Side-chain preferences of a minibinder against an ArsR/SmtB family transcription factor

A tyrosine stands at the start of a target loop, just beyond a helix bearing leucine and alanine, and offers a binder its broad aromatic face. The target was an ArsR/SmtB family transcription factor from Microbacteriaceae, possibly a single domain of it, and the binder was a 67-residue miniprotein. All structures and binding effects described here were model predictions, and experiments might show otherwise.

Target sequence: MERSILVDSTATPAITPEDADVARAVRVLALLAEPTRFRIILATQYGPMSVNHLADIVERSPAAVSQHLAKLRAAGLVRRESHGNQAFYSAVDEHAIAIAHAVAMQAEHHADGTSSQHHAGENPT

Starting binder sequence: PSEDEKERLKMEAMVKKILKEIFPGAPLAKFWVRVGLAHFRQMYQDKKKVTEEDVEEFIKLVREELQ

This is the structural model for those sequences.
Amino acid sequence: MERSILVDSTATPAITPEDADVARAVRVLALLAEPTRFRIILATQYGPMSVNHLADIVERSPAAVSQHLAKLRAAGLVRRESHGNQAFYSAVDEHAIAIAHAVAMQAEHHADGTSSQHHAGENPT
Amino acid sequence: PSEDEKERLKMEAMVKKILKEIFPGAPLAKFWVRVGLAHFRQMYQDKKKVTEEDVEEFIKLVREELQ
Repeated sequence: MERSILVDSTATPAITPEDADVARAVRVLALLAEPTRFRIILATQYGPMSVNHLADIVERSPAAVSQHLAKLRAAGLVRRESHGNQAFYSAVDEHAIAIAHAVAMQAEHHADGTSSQHHAGENPT
Repeated sequence: PSEDEKERLKMEAMVKKILKEIFPGAPLAKFWVRVGLAHFRQMYQDKKKVTEEDVEEFIKLVREELQ
């Protein structure tokens, strides 16, 4: 237990709206730190996708994809819609979509190989 | 495979070729071709006959999304 929290009753509470937002943001990063979930967010940002089509895109079984989708849905990162007998998923969290897209762009710049373009593509120190 | 299924596979191959032309130097180009092809399959999955006009309409939507 932190003594500073007990000493200053006018200080920001241990859990504030800003602290809850930071915790939610960090949880999003942890969820995206898995390659299949990362690809699912990228694949579903432009419209709803069925589990079977997502499985083809990310090259995993439909069962594995469903487990990843359940985790993403529980965290509010995708929504599920039913059309007939099929379930469709869309990425819906602006933060997760923006992070995934930005990281994908950064990773592709670093994957250019050993050509003379390496000097132009490297990150600054 | 039925004649309709053979024609669908031909249209999918056409879509794949065009998507490769759209993304040849794009980051993650192979992934985006796969995503695009999956969207095409899903959009026309309930249509009995898939035509070159459907391919043209789909590619138009893809290009609009990229702008």

At the outset, the binder's second helix made most of the contacts. Its F31, W32, V35 and A38 lay across target R39, L42, A43, Y46 and I57, while R34 formed a salt bridge with target E59. Binder H39 and Q42 met the target loop following Y46, and E65, on the third helix, rested against Y46 itself. This design served as the first lead.

1. The first design, P27Y/H39R, was predicted to help binding and became the current lead. In the loop before the binder's second helix, P27 had touched target E108, and the larger tyrosine reached A107 as well. On the helix, H39 had met target G47 and M49, whereas arginine lay along Y46 and M49. Binder A38 also gained contact with target H53. Longer side chains plausibly covered more surface, but neither substitution could be credited separately.

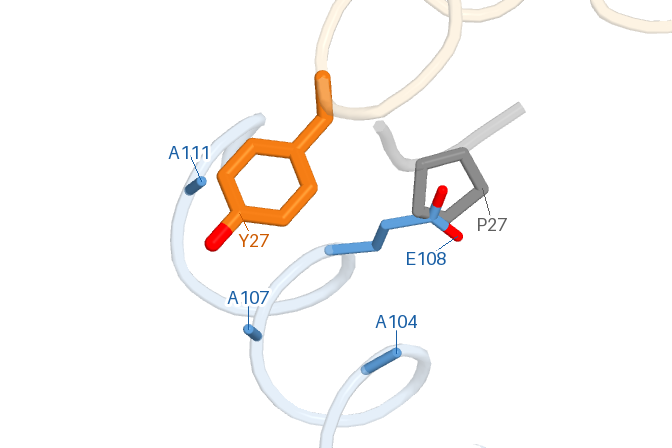
P27Y near target A104, A107, E108 and A111, with the old binder laid onto the new pose, the old side chain gray, the new one orange and target residues blue. Dashes in these pictures mark polar contacts in a single prediction; the description keeps to bonds found in a majority of the models.

2. A26E/E65M, applied to the current lead, yielded a tighter predicted binder and was carried forward. Loop position 26 made no persistent target contact as either residue. Position 65 stayed against target Y46, where nonpolar methionine may have suited the ring better than a carboxylate. Binder R39 gained hydrogen bonds to the backbone of target A43 and G47, and L28 reached target A104, although W32 lost target H101. The share owed to each substitution remained unknown.

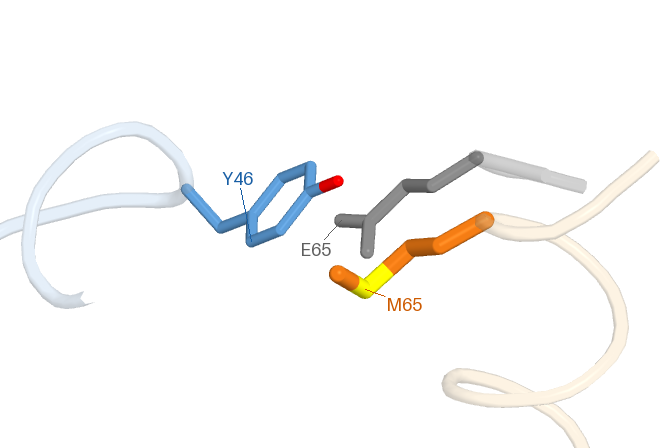
E65M beside target Y46.

3. The Y27L/R34H substitutions severely compromised predicted affinity and were discarded. Y27 had rested on target A107 and A111, but leucine found no lasting contact. R34, on the second helix, had lain against target I57 and E59, hydrogen-bonding to the backbone of the first and pairing with the charge of the second. Histidine, shorter and mostly neutral, only grazed D56, I57 and E59. Either loss could have contributed.

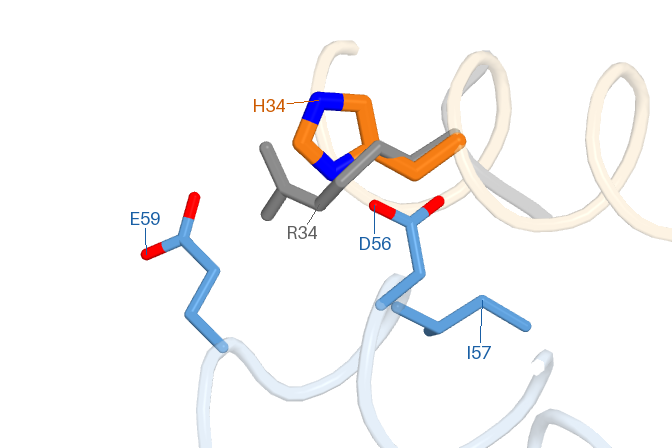
R34H beside target D56, I57 and E59.

4. Set against the current lead, V35W/R41N was inferior in predicted binding. Tryptophan kept the valine's contacts with target A43 and I57, adding Y46 and a hydrogen bond to the A43 backbone. Position 41 merely brushed target H53 before and after. Despite some gains nearby, binder R34 lost its packing against target I57, and binder R39 lost both its bond to A43 and its packing against Y46. The bulky indole may have displaced its neighbours, although it was not tested alone.

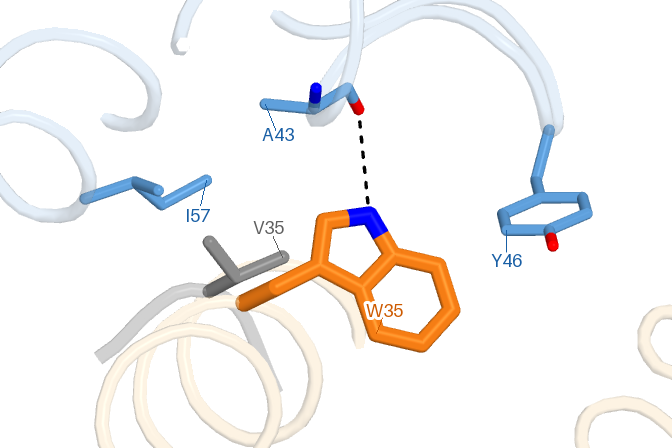
V35W among target A43, Y46 and I57.

5. With Q42Y, predicted binding weakened sharply. Binder Q42, late in the second helix, had hydrogen-bonded to the backbone of target P48 and S50 while nestling against M49, H53 and F88. Tyrosine touched P48 and F88 but made neither bond. The binder shifted, and R34 and R39 lost their earlier backbone bonds to the target. A glutamine amide can both donate and accept hydrogen bonds at the end of a flexible chain, an arrangement the rigid ring apparently could not reproduce.

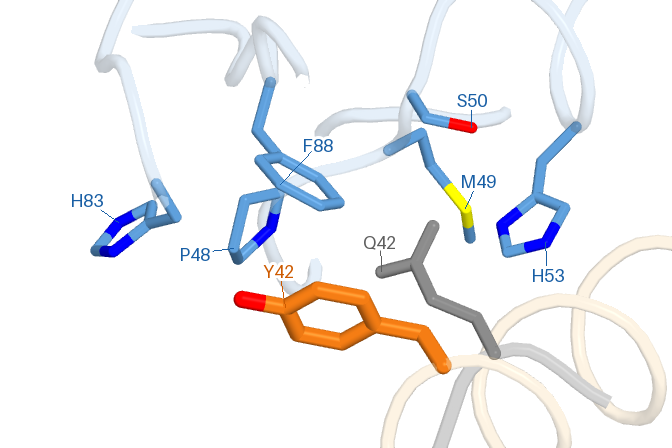
Q42Y with target P48, M49, S50, H53 and F88.

6. V35L left the design a much weaker predicted binder. Valine had bridged target A43 and I57, whereas leucine kept A43 but exchanged I57 for M49. Binder Q42 in turn lost M49, and a new contact between binder F31 and target A43 did not compensate. Together with the tryptophan result, this suggested a space fitted to a compact side chain, though size alone did not explain why leucine fared worse.

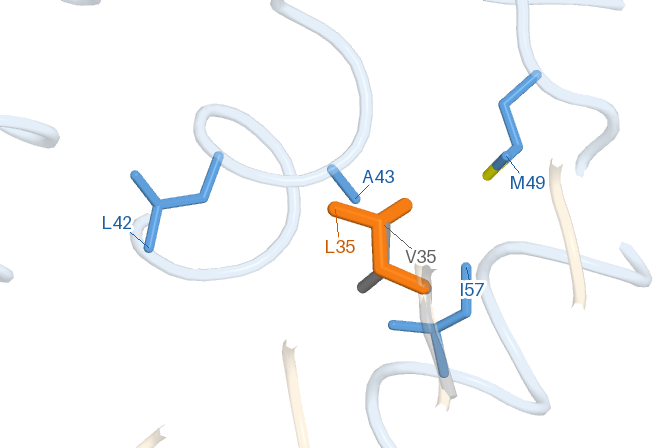
V35L near target L42, A43, M49 and I57, with the old binder laid onto the new pose.

7. The next design, R34D/Q42E, was predicted to hurt binding greatly. The binder could not be placed reliably, so the new contacts were unknown. Aspartate put a negative charge where R34 had paired with target E59. Glutamate kept the shape of Q42 but could not ordinarily donate a hydrogen bond to the backbone of the target loop. Either change might have been sufficient.

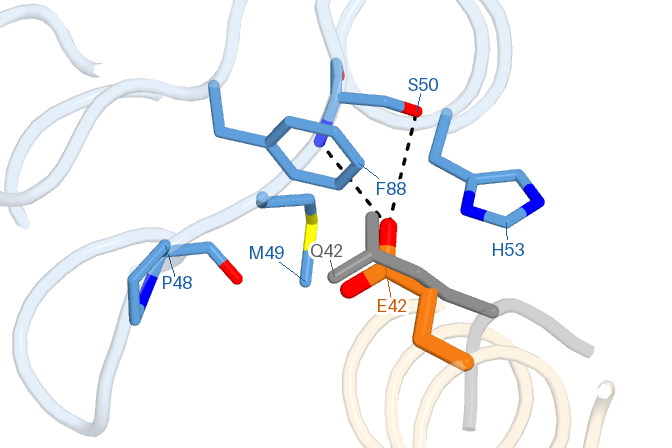
Q42E with target P48, M49, S50, H53 and F88.

8. Applied to the current lead, R39Y/Q42E yielded a far looser predicted binder, with no dependable placement on the target. Binder R39 had donated hydrogen bonds to the backbone of target A43, G47 and P48, a role that tyrosine's hydroxyl could hardly fill. With Q42 also replaced, both polar anchors on this loop were altered, and their effects could not be separated.

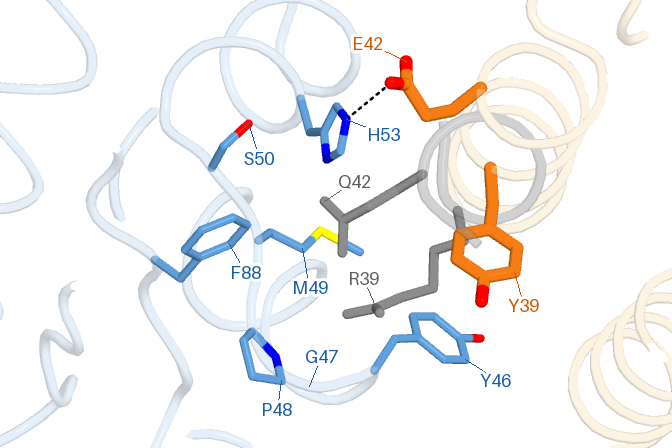
R39Y/Q42E along target Y46 to S50, with H53 and F88.

9. The Q42N substitution heavily compromised predicted affinity, and the binder's position became uncertain. Asparagine retains the amide but is shorter by a methylene group. This isolated change suggested that bonding to the backbone of target P48 and S50 required glutamine's reach as well as its chemistry.

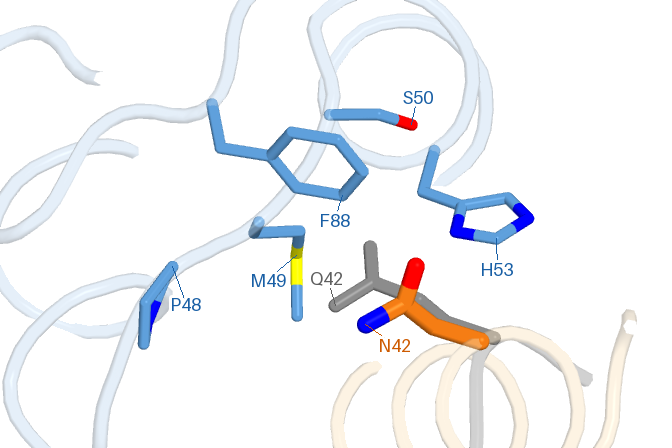
Q42N with target P48, M49, S50, H53 and F88.

10. The Q45S variant proved inferior to the current lead in predicted binding. Binder Q45, in the loop after the second helix, had only skimmed target H53, Q86 and F88, and the shorter serine made no regular contact. Even this light contact at the rim therefore seemed to be worth something.

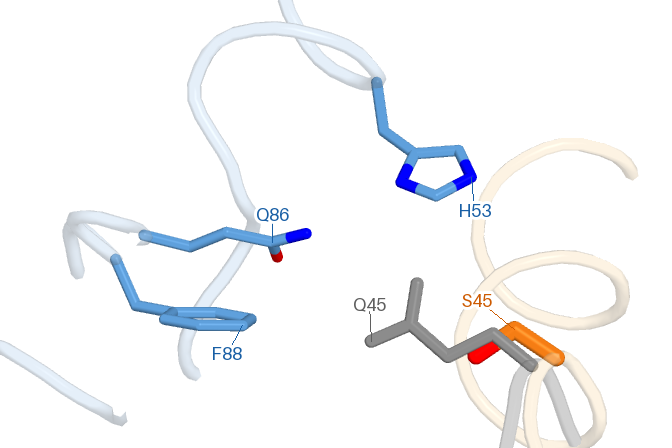
Q45S near target H53, Q86 and F88.

11. With L28I/Q42F, predicted binding fell steeply, and no trustworthy arrangement of the complex emerged. L28, in the binder's loop, had lain against target A104 and E108. Phenylalanine could form none of the side-chain hydrogen bonds of Q42, consistent with the other losses at that position, although a cost from isoleucine could not be excluded.

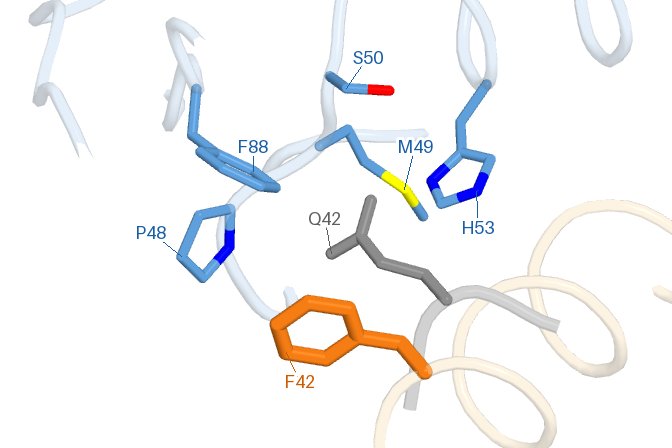
Q42F with target P48, M49, S50, H53 and F88.

12. F31D left the design a far weaker binder in the prediction, without a well-defined position on the target. F31, early in the second helix, had covered target R39, L42 and I57. Aspartate might in principle have paired with that arginine, but removing the ring and placing a charge beside leucine and isoleucine probably cost much more.

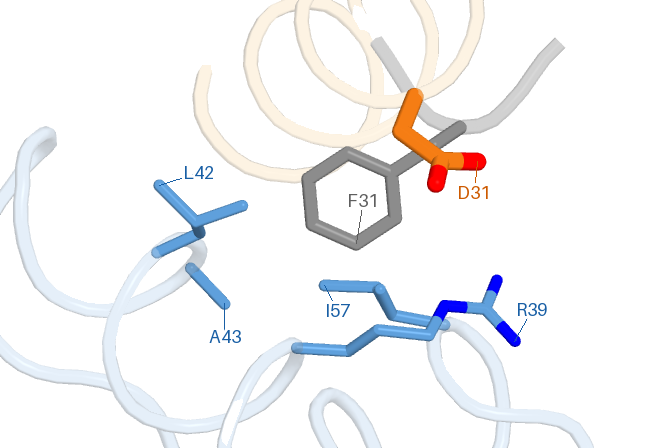
F31D among target R39, L42, A43 and I57.

13. Y27Q was predicted to hurt binding. The tyrosine's contacts with target A107 and A111 disappeared, and binder R34 no longer rested against target I57. Since neither glutamine nor the earlier leucine held on to this target helix, a long, flat aromatic side chain appeared to suit it best.

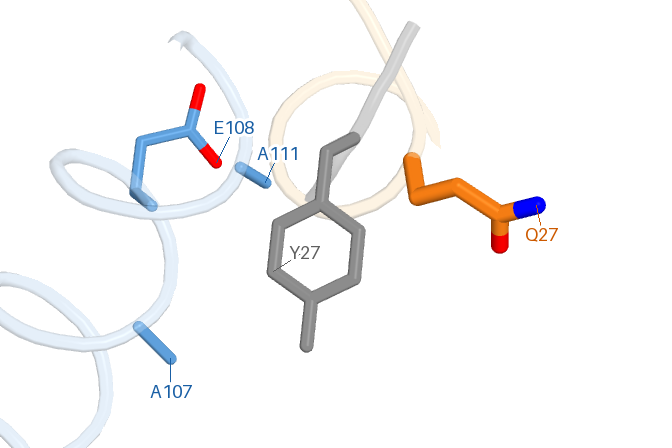
Y27Q near target A107, E108 and A111.

14. P24K yielded a tighter predicted binder and became the current lead. Neither proline nor lysine at this loop position made sustained contact with the target. Elsewhere, binder Y27 gained target A104, F31 gained A43, and W32 recovered H101. Removing the proline may have let the loop settle differently, but direct contacts did not explain the gain.

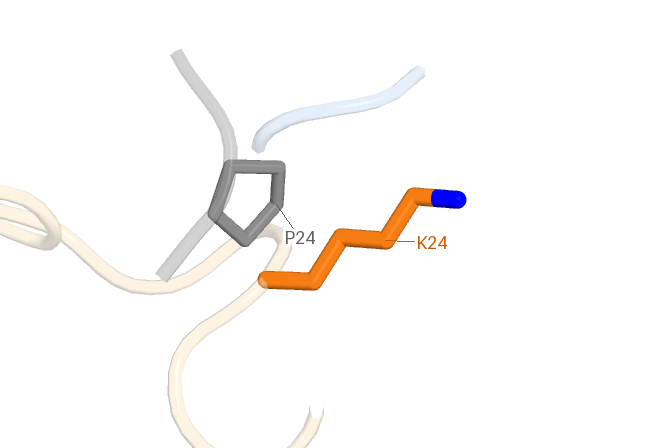
P24K, with no target residue close enough to be drawn.

15. The A38S substitution left predicted affinity essentially unchanged and was not adopted. Serine, like alanine, sat on the second helix against target I57. The added hydroxyl was apparently small enough to be tolerated but brought no evident benefit.

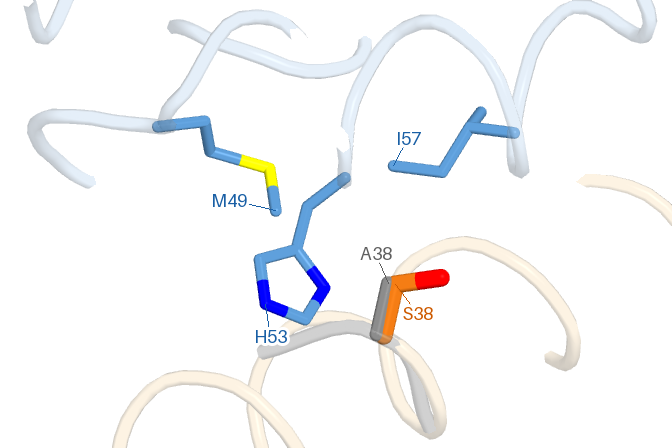
A38S near target M49, H53 and I57.

16. Compared with the current lead, L28K/F31W was markedly inferior in predicted binding. Lysine lost the leucine's faint contacts with target L42, A104 and E108. Tryptophan met the same target residues as F31, namely R39, L42, A43 and I57, but the binder moved. Binder Y27 lost target A104, W32 lost L42, and Q45 lost a hydrogen bond to H53. The larger ring may have forced this shift, though the lysine could also have been responsible.

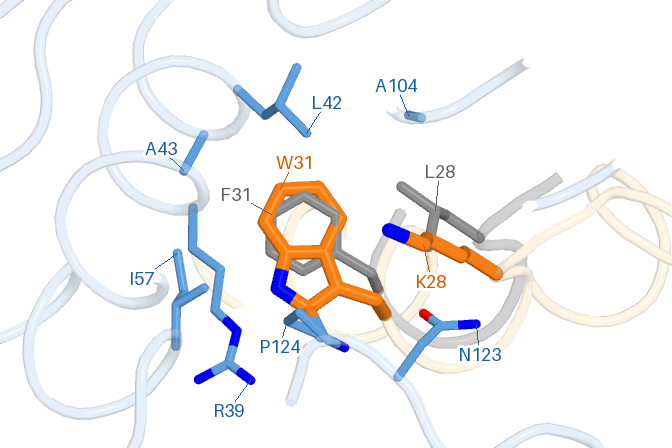
L28K/F31W with target R39, L42, A43, I57 and A104.

17. With R39V/M65W, predicted binding weakened greatly, and the complex could not be modelled with confidence. Valine could not replace the hydrogen bonds from binder R39 to the backbone of target A43 and G47, and tryptophan added bulk where M65 had met target Y46. The pairing left their individual costs unresolved.

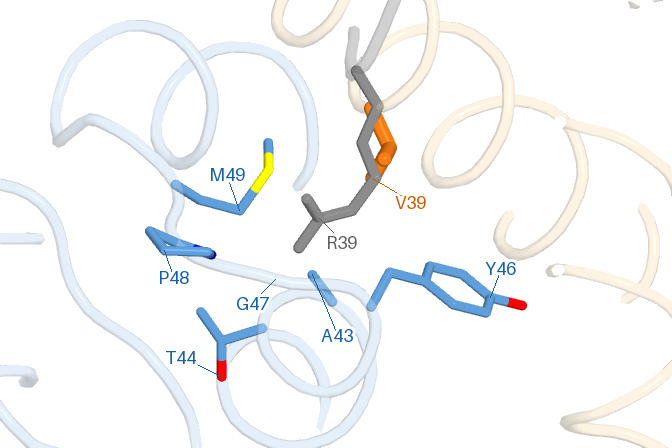
R39V beside target A43, T44 and Y46 to M49.

The best design overall was design 14, carrying P24K/A26E/P27Y/H39R/E65M. Its predicted binding was far better than that of the starting binder, and its interface was modelled with confidence.

Final binder sequence: PSEDEKERLKMEAMVKKILKEIFKGEYLAKFWVRVGLARFRQMYQDKKKVTEEDVEEFIKLVREMLQ

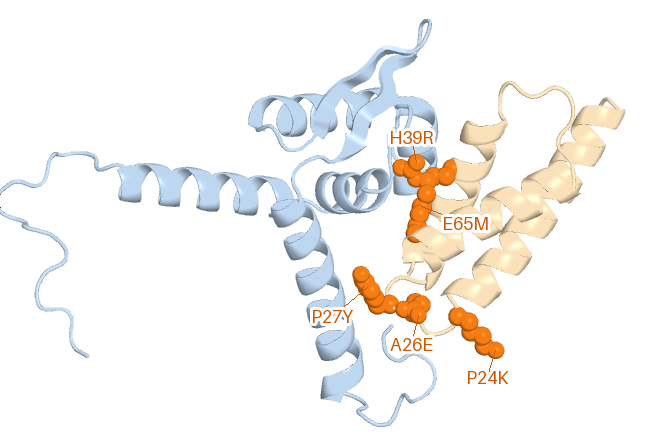
The final complex, with the target pale blue, the binder pale orange and side chains that differ from the start as orange spheres.

The predictions favored a closely fitted nonpolar centre, with binder F31 over target R39, L42, A43 and I57, W32 against L42 and H101, compact V35 between A43 and I57, and a small residue at 38. Around it they favored long polar side chains that reach the target backbone. Glutamine at binder position 42, bonded to P48 and S50, had the clearest support. Binder R39, bonded to A43 and G47, and R34, bonded to I57, also appeared valuable, although each was changed only in combination.

At the edges, the favored binder had Y27 against target A104, M105 and E108 with a hydrogen bond to H101, Q45 reaching target H53, and M65 on target Y46. It also had lysine in place of proline at 24, away from the target. The predictions argued against a negative charge at binder position 31, extra bulk at 35, shorter or aromatic residues at 42, and giving up the ring at 27 or the reach of glutamine at 45.